# Side-chain replacements in a minibinder against an mS41 SAM domain protein

The starting design was a 69-residue helical minibinder directed at the small ribosomal subunit protein mS41 SAM domain-containing protein of Rhodosorus marinus.

Starting binder: SLDDKDLFSDKQMDKVLKELMKVAKAGGSEKEADKVIKKAAKKAKNPPRGIRKLRFDFRILANYAALQQ

Target: MPPKPKAVRYNQHTYALFRNYVPKVPIGEVNLYGFLKSIGLEHEHSKFKSFRQLVEIRFTPYSTNVLKTMGMGVKDRKRLIRHLEVYRRGLMPRHYAHFHRMTPETDPDNL

The two are predicted to dock like this:
């Protein structure tokens, strides 16, 4: 469960986002495909080597430009960067639990 | 604005990253990437605050390029 809103600097809009998020899984245990699936970006899975590499994009001041150079569209870049920031702040999508062991080969949507 | 403290505009950054992607796709080393970064930094009035992170950006692009082969 995320911390109570009065203990953080977030406004009510940020707190409403917590209803769709759970405490993050440690970085070394996150399934890259499953994470991307949980945010609707599984079609970009082949661009990344690992979840750790994905999180590392958040550390560059030019993350949007890097993703653009990798061929990612503007809407997908914004969505990815938003969720990487959520992950940096200790949270991840609630639905990740449904996909945490999924691979491209086991995904029903690819069959 | 924040642009007064950054020497790379969005267009300049896109240009540098395109050059780094060419190096990555050619299988070039970090040493060749450093030459691209140093050239871009010399054209700037002041070194951009993110210049050291461009080597990190190159590693991301190199991993991407390897996955596409």
């Amino acid at each position: 469960m995320p911390p109570k809103p009065k203990a953080v600097r977030y406004n009510q809009h940020t707190y409403a986002l917590f209803r769709n998020y759970v405490p993050k899984v440690p970085i070394g245990e996150v399934n890259l495909y499953g994470f991307l699936k949980s945010i609707g970006l599984e079609h970009e899975h082949s661009k990344f080597k690992s979840f750790r590499q994905l999180v590392e994009i958040r550390f560059t001041p030019y993350s949007t430009n890097v993703l653009k150079t990798m061929g990612m569209g503007v809407k997908d870049r914004k969505r990815l960067i938003r969720h990487l920031e959520v992950y940096r702040r200790g949270l991840m999508p609630r639905h990740y639990a449904h996909f945490h062991r999924m691979t491209p080969e086991t995904d029903p949507d690819n069959l | 604005s924040l642009d007064d403290k950054d020497l790379f505009s969005d267009k300049q950054m896109d240009k540098v990253l395109k050059e780094l992607m060419k190096v990555a796709k050619a299988g070039g080393s970090e040493k060749e990437a450093d030459k691209v970064i140093k050239k871009a930094a010399k054209k700037a009035k002041n070194p951009p605050r993110g210049i050291r992170k461009l080597r990190f950006d190159f590693r991301i692009l190199a991993n991407y390029a390897a996955l596409q082969q």

Every structure and binding effect described here was computed, and none was measured.

The binder met the target with its first and third helices. On helix 1, D10, M13, D14, L17 and M21 faced target residues Y62, N65, V66, K68 and T69. Helix 3 ran from binder K53, beside target P61, across target E56, I57 and M70, to binder Q68, which hydrogen-bonded to the backbone of target S46. Each trial was built on the best design so far, called the incumbent, and compared with it.

## Trial 1: I60R

I60R was worth a look, because it greatly impaired predicted binding. In the middle of binder helix 3, I60 had rested against target I57 and made a backbone hydrogen bond to target Q53. The arginine variant could not be placed reliably on the target, so its contacts were unknown. A long, charged side chain probably fitted poorly where a compact hydrophobic one had been.

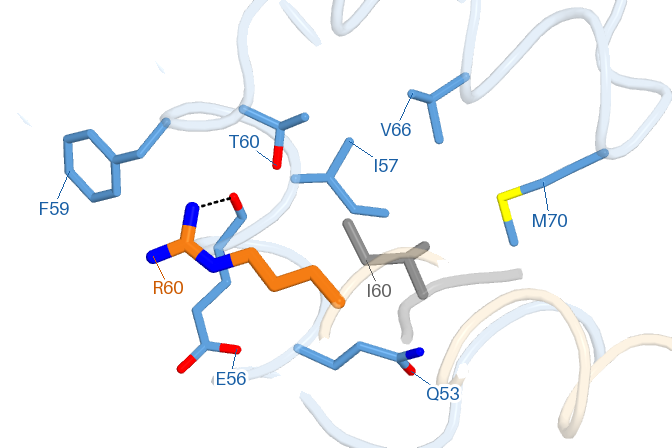
I60R near target Q53, I57 and M70, with the old side chain in gray, the new one in orange and target residues in blue. These views use one predicted model apiece and draw its polar contacts as dashes; the discussion ignores those that don't recur across predictions.

## Trial 2: L67I

The model suggested that L67I left affinity lower than before. Near the end of binder helix 3, leucine had lain against target loop residues F48 and K49. Isoleucine kept F48 but traded K49 for target S46. The two side chains are isomers, so shape was the likely cause: isoleucine branches closer to the backbone and suits a helix less well.

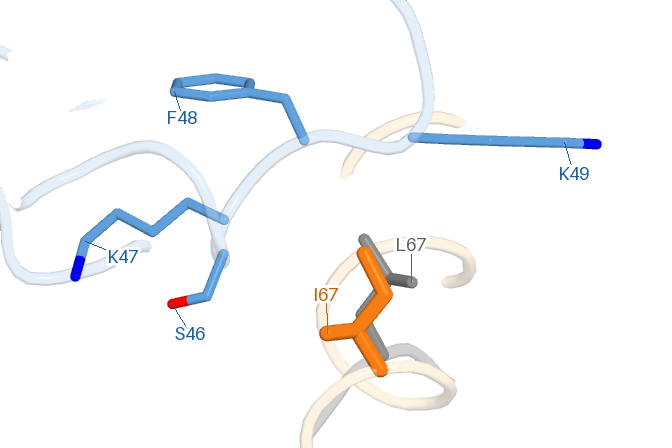
L67I beside target S46, F48 and K49.

## Trial 3: D6K/D57F

D6K/D57F presumably made the binder superior to the incumbent in binding the target. In the binder's N-terminal loop, D6 had made no lasting contact, whereas K6 lay against target P61 and Y62. On helix 3, D57 had hydrogen-bonded to target T60 and touched V66, while F57 packed against target T60, Y62 and V66. Binder L7 gained a backbone hydrogen bond to target Y62, and binder D10 lost its bond to target N65.

An aromatic ring and the aliphatic stem of a lysine plausibly suited this largely nonpolar patch better than carboxylates, although neither replacement could be credited alone. Both were carried forward.

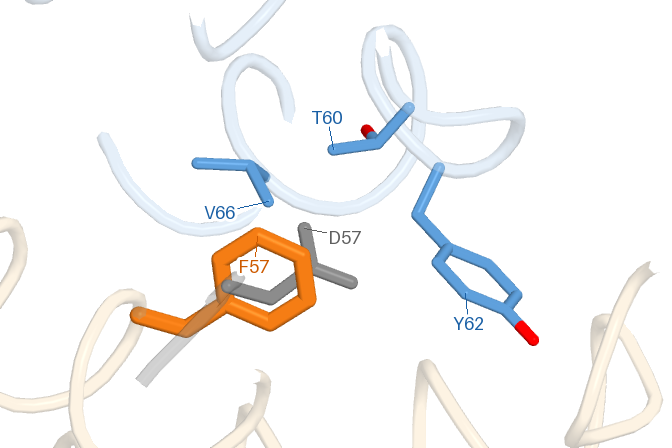
D57F with target T60, Y62 and V66.

## Trial 4: L17M

With L17M, the modelled association seemed to deteriorate. L17, on binder helix 1, had contacted N65, V66 and T69 on a target helix. Methionine retained V66 and T69 but no longer reached N65. Its unbranched, flexible chain may have filled the space less snugly, and leucine stayed.

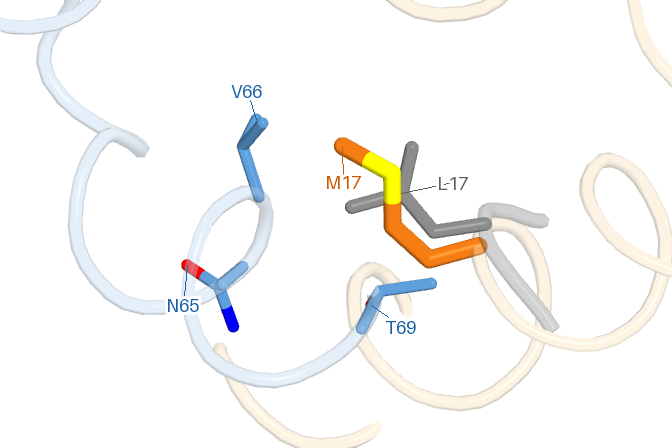
L17M facing target N65, V66 and T69.

## Trial 5: D4N

Given D4N, the variant was expected to surpass the incumbent in binding. Position 4 lay in the binder's N-terminal loop, and neither residue touched the target consistently, so contacts did not explain the gain. Removing a negative charge may have affected the loop indirectly. D4N joined the incumbent.

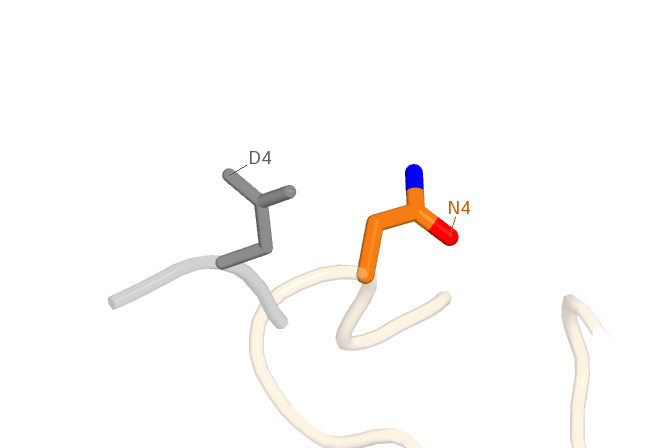
D4N, with the old binder laid onto the new pose and no target residue close enough to draw.

## Trial 6: F57N/L67Y

Following F57N/L67Y, the complex showed impaired binding in the prediction. Binder F57 had covered target T60, Y62 and V66. Asparagine instead hydrogen-bonded to the backbone of target P61 and touched P61 and V66. At binder position 67, leucine had at this stage contacted only target F48, and tyrosine added K49. Binder I60 picked up target E56, but binder L7, F8 and K53 lost interactions with target Y62.

The loosening around that tyrosine suggested that the ring at 57 had helped organize the patch, though L67Y could also have contributed. Neither replacement was kept.

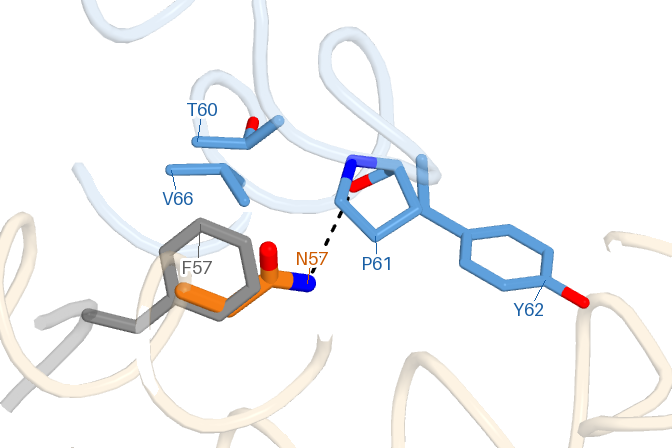
F57N among target T60, P61, Y62 and V66.

## Trial 7: L61Y

L61Y merited attention because it sharply weakened predicted binding. L61, on binder helix 3, had leaned on target T69. Tyrosine contacted target V66, T69 and M70 and hydrogen-bonded to the V66 backbone. Binder M21 also reached target M70, while binder K53 left target Y62.

The added contacts did not account for the result. The larger ring may have crowded the interface, showing that a side chain can touch more of a target without fitting it better.

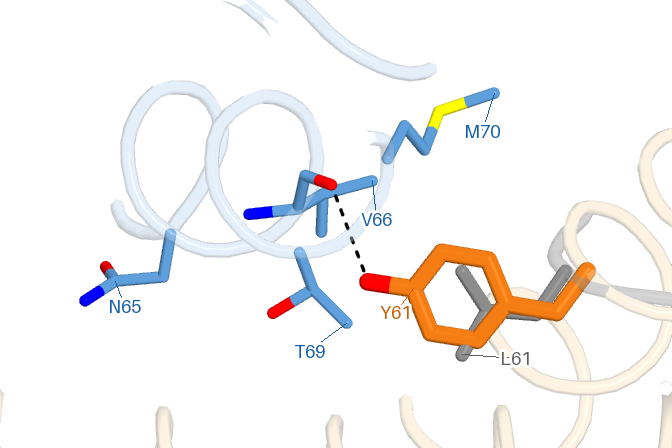
L61Y against target V66, T69 and M70.

## Trial 8: Q68N

According to the model, Q68N left affinity about where it was. At the tip of binder helix 3, the shorter amide preserved the hydrogen bond to the backbone of target S46 and added another to the same serine. A bond at an exposed edge competes with water, which may be why it brought no clear benefit. The incumbent kept Q68.

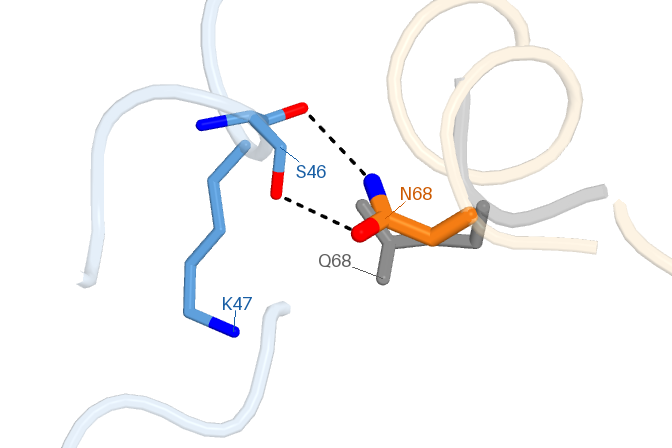
Q68N next to target S46 and K47.

## Trial 9: N63D

In terms of binding, N63D presumably made the binder superior to the incumbent. N63, on binder helix 3, had only grazed target F48, K49 and Q53. Aspartate formed a hydrogen bond with target Q53, and binder L67 regained contact with target K49. A carboxylate is a strong hydrogen-bond acceptor, and its charge may also have suited the nearby lysine, although no salt bridge appeared. N63D was carried forward.

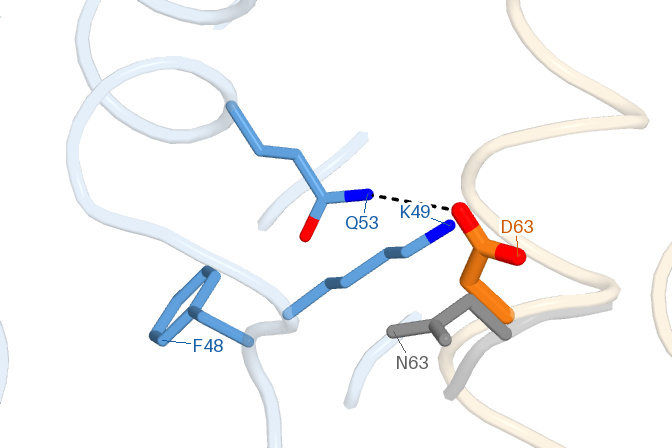
N63D near target F48, K49 and Q53.

## Trial 10: D3S/F56L

With D3S/F56L, the computed association seemed to deteriorate severely. Binder D3, in the N-terminal loop, had had no regular target partner, while F56 on helix 3 had lain against target E56. The variant gave no dependable pose from which to read new contacts. Losing the broad ring at the interface was the more obvious suspect, but an effect of D3S could not be excluded.

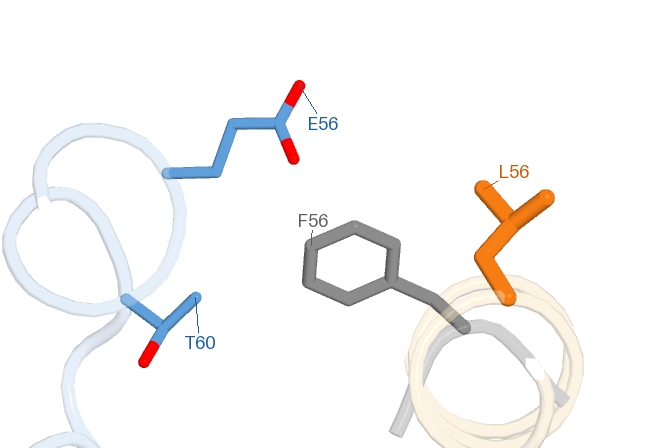
F56L near target E56 and T60, with the variant laid onto the earlier design's pose.

## Trial 11: K53L

Given K53L, the variant was expected to roughly equal the incumbent in binding. On binder helix 3, leucine packed against target Y62 as lysine had. Binder F56 gained target T60, and binder K6 lost target P61. The contact at position 53 apparently relied on aliphatic carbons rather than charge. K53 was retained.

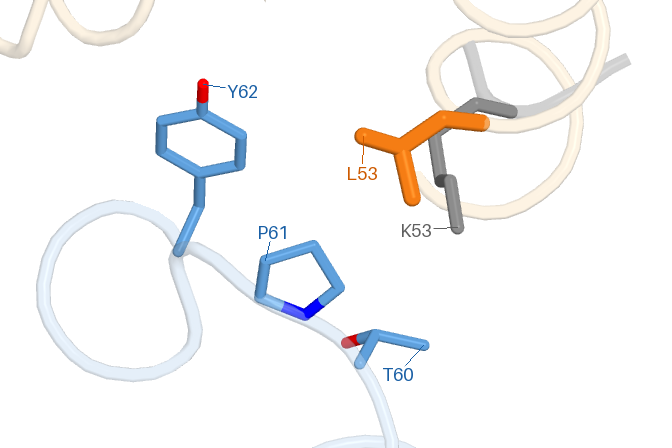
K53L beside target T60, P61 and Y62.

## Trial 12: K53L/L67M

Following K53L/L67M, the modelled complex showed essentially unchanged binding. Binder L53 again took over the lysine's contact with target Y62, and M67 matched leucine's contacts with target F48 and K49. Since K53L alone had been neutral, methionine appeared tolerable at 67.

The hydrogen bond from binder D63 to target Q53 disappeared without evident cost, so that bond may not have been the whole reason for the effect of N63D. The incumbent was unchanged.

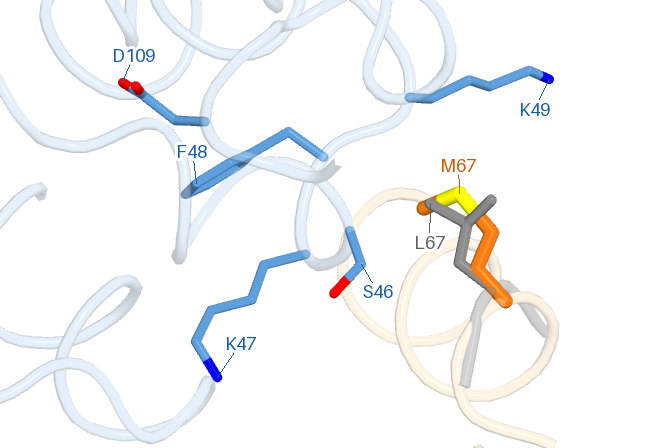
L67M with target S46, K47, F48 and K49.

## Trial 13: F56L/L67M

F56L/L67M was of interest because it reduced predicted binding. Where binder F56 had packed against target E56, leucine hardly reached it. Binder M67 preserved the contacts with target F48 and K49, and binder D10 gained a backbone hydrogen bond to target N65. Because L67M had been tolerated alongside K53L, the smaller side chain at 56 was the likelier cause, though it was not tested alone.

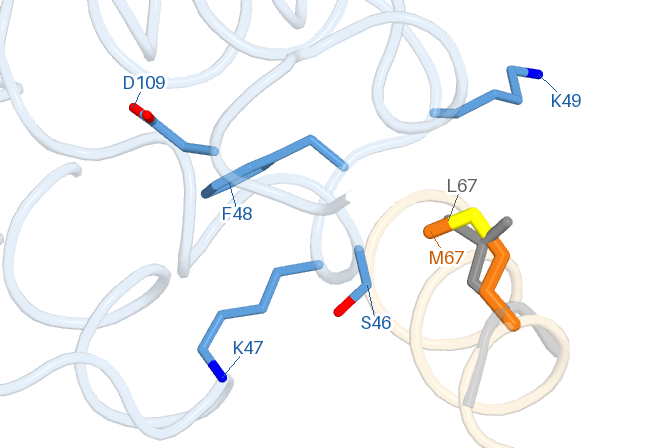
L67M alongside target F48 and K49.

## Trial 14: M13H

The model suggested that M13H left affinity far lower than before. M13, on binder helix 1, had spanned target Y62 and N65, whereas histidine touched only Y62. Binder F8 and K53 stopped packing on that tyrosine and binder K6 left target P61, although binder F56 gained target T60. A rigid, polar ring probably could not reproduce methionine's pliable fit and unsettled the neighboring contacts.

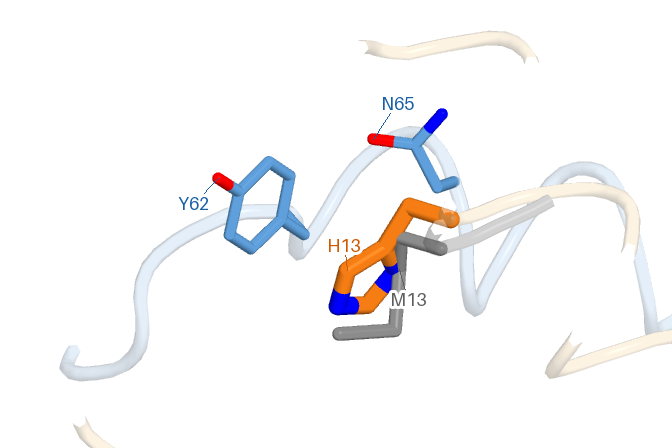
M13H facing target Y62 and N65.

## Trial 15: K38E/F56L

K38E/F56L presumably made the binder far inferior to the incumbent in binding. Position 38, on binder helix 2, had no persistent target contact as either lysine or glutamate. The pose shifted, and binder L56 met target L91 rather than the E56 that phenylalanine had touched. Binder K6 lost target P61, and binder F8 and K53 lost their packing on target Y62.

F56L had now accompanied a predicted loss with each of three different partners, which pointed to a need for the ring. The charge reversal at 38 may still have added to the damage.

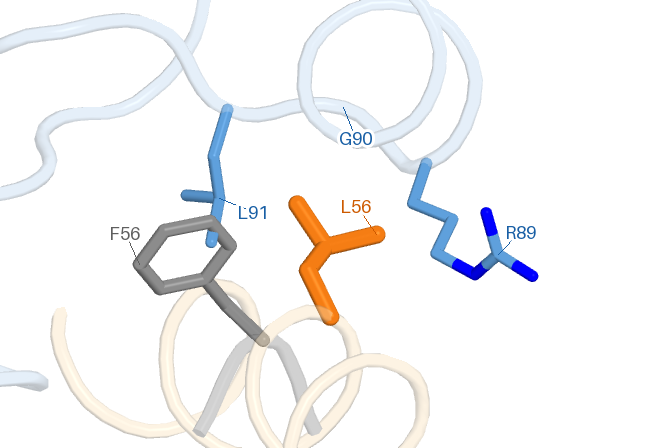
F56L near target R89, G90 and L91, with the old binder laid onto the new pose.

## Trial 16: F8I

With F8I, the predicted association seemed to weaken. In the binder's N-terminal loop, F8 had both packed against target Y62 and made a backbone hydrogen bond to it. Isoleucine kept only the bond. Binder K6 lost target P61 and binder K53 lost target Y62, while binder D10 gained a backbone hydrogen bond to target N65. Ring-to-ring contact had probably helped hold the loop in place, and F8 stayed.

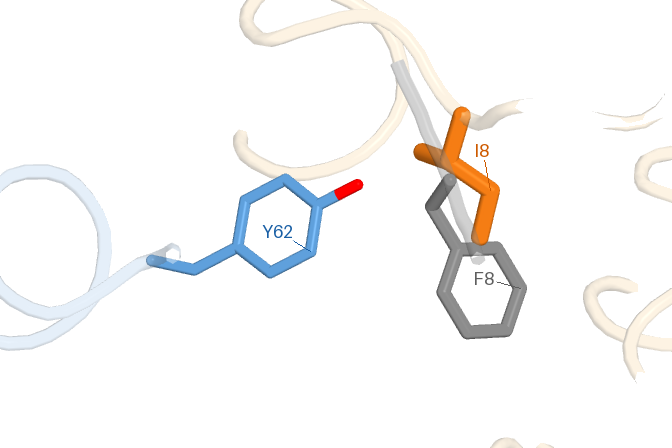
F8I beside target Y62.

## The resulting design

The best design overall was the incumbent from trial 9, which carried D4N/D6K/D57F/N63D. It was predicted to bind far better than the starting design, and its interface was modelled with confidence.

Final binder: SLDNKKLFSDKQMDKVLKELMKVAKAGGSEKEADKVIKKAAKKAKNPPRGIRKLRFFFRILADYAALQQ

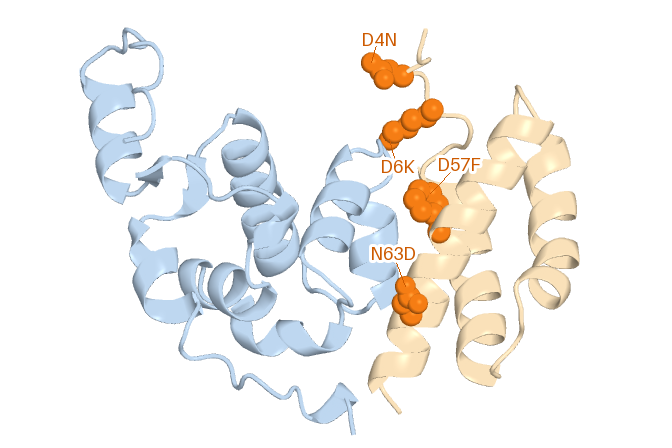
The whole final complex, with the target in pale blue, the binder in pale orange and the side chains that differ from the start as orange spheres.

## What the target wanted from a binder

The predictions favored close, largely nonpolar packing around target Y62. Binder K6, F8, M13, K53 and F57 gathered there, supported by backbone hydrogen bonds from L7 and F8. Phenylalanine at 8 and methionine at 13 had direct support, while K6 and F57 succeeded as a pair. Position 53 accepted lysine or leucine.

Across target I57, V66, T69 and M70, the models preferred medium-sized aliphatic side chains: binder L17, I60 and L61. Phenylalanine at binder position 56 appeared to be needed against target E56, and leucine or methionine suited position 67 against target F48 and K49.

Among polar positions, the predictions favored aspartate at binder 63 near target Q53, either amide at 68 near target S46, and asparagine at 4, for reasons the contacts left open. Binder D14, bonded to target N65 and K68, and binder Y64, against target K47 and M70, persisted but were never varied.

The predictions argued against arginine at binder position 60, tyrosine at 61, histidine at 13, methionine at 17, isoleucine at 8 or 67, and probably smaller side chains at 56 and 57. Extra contacts or hydrogen bonds did not reliably help when the fit around them was disturbed.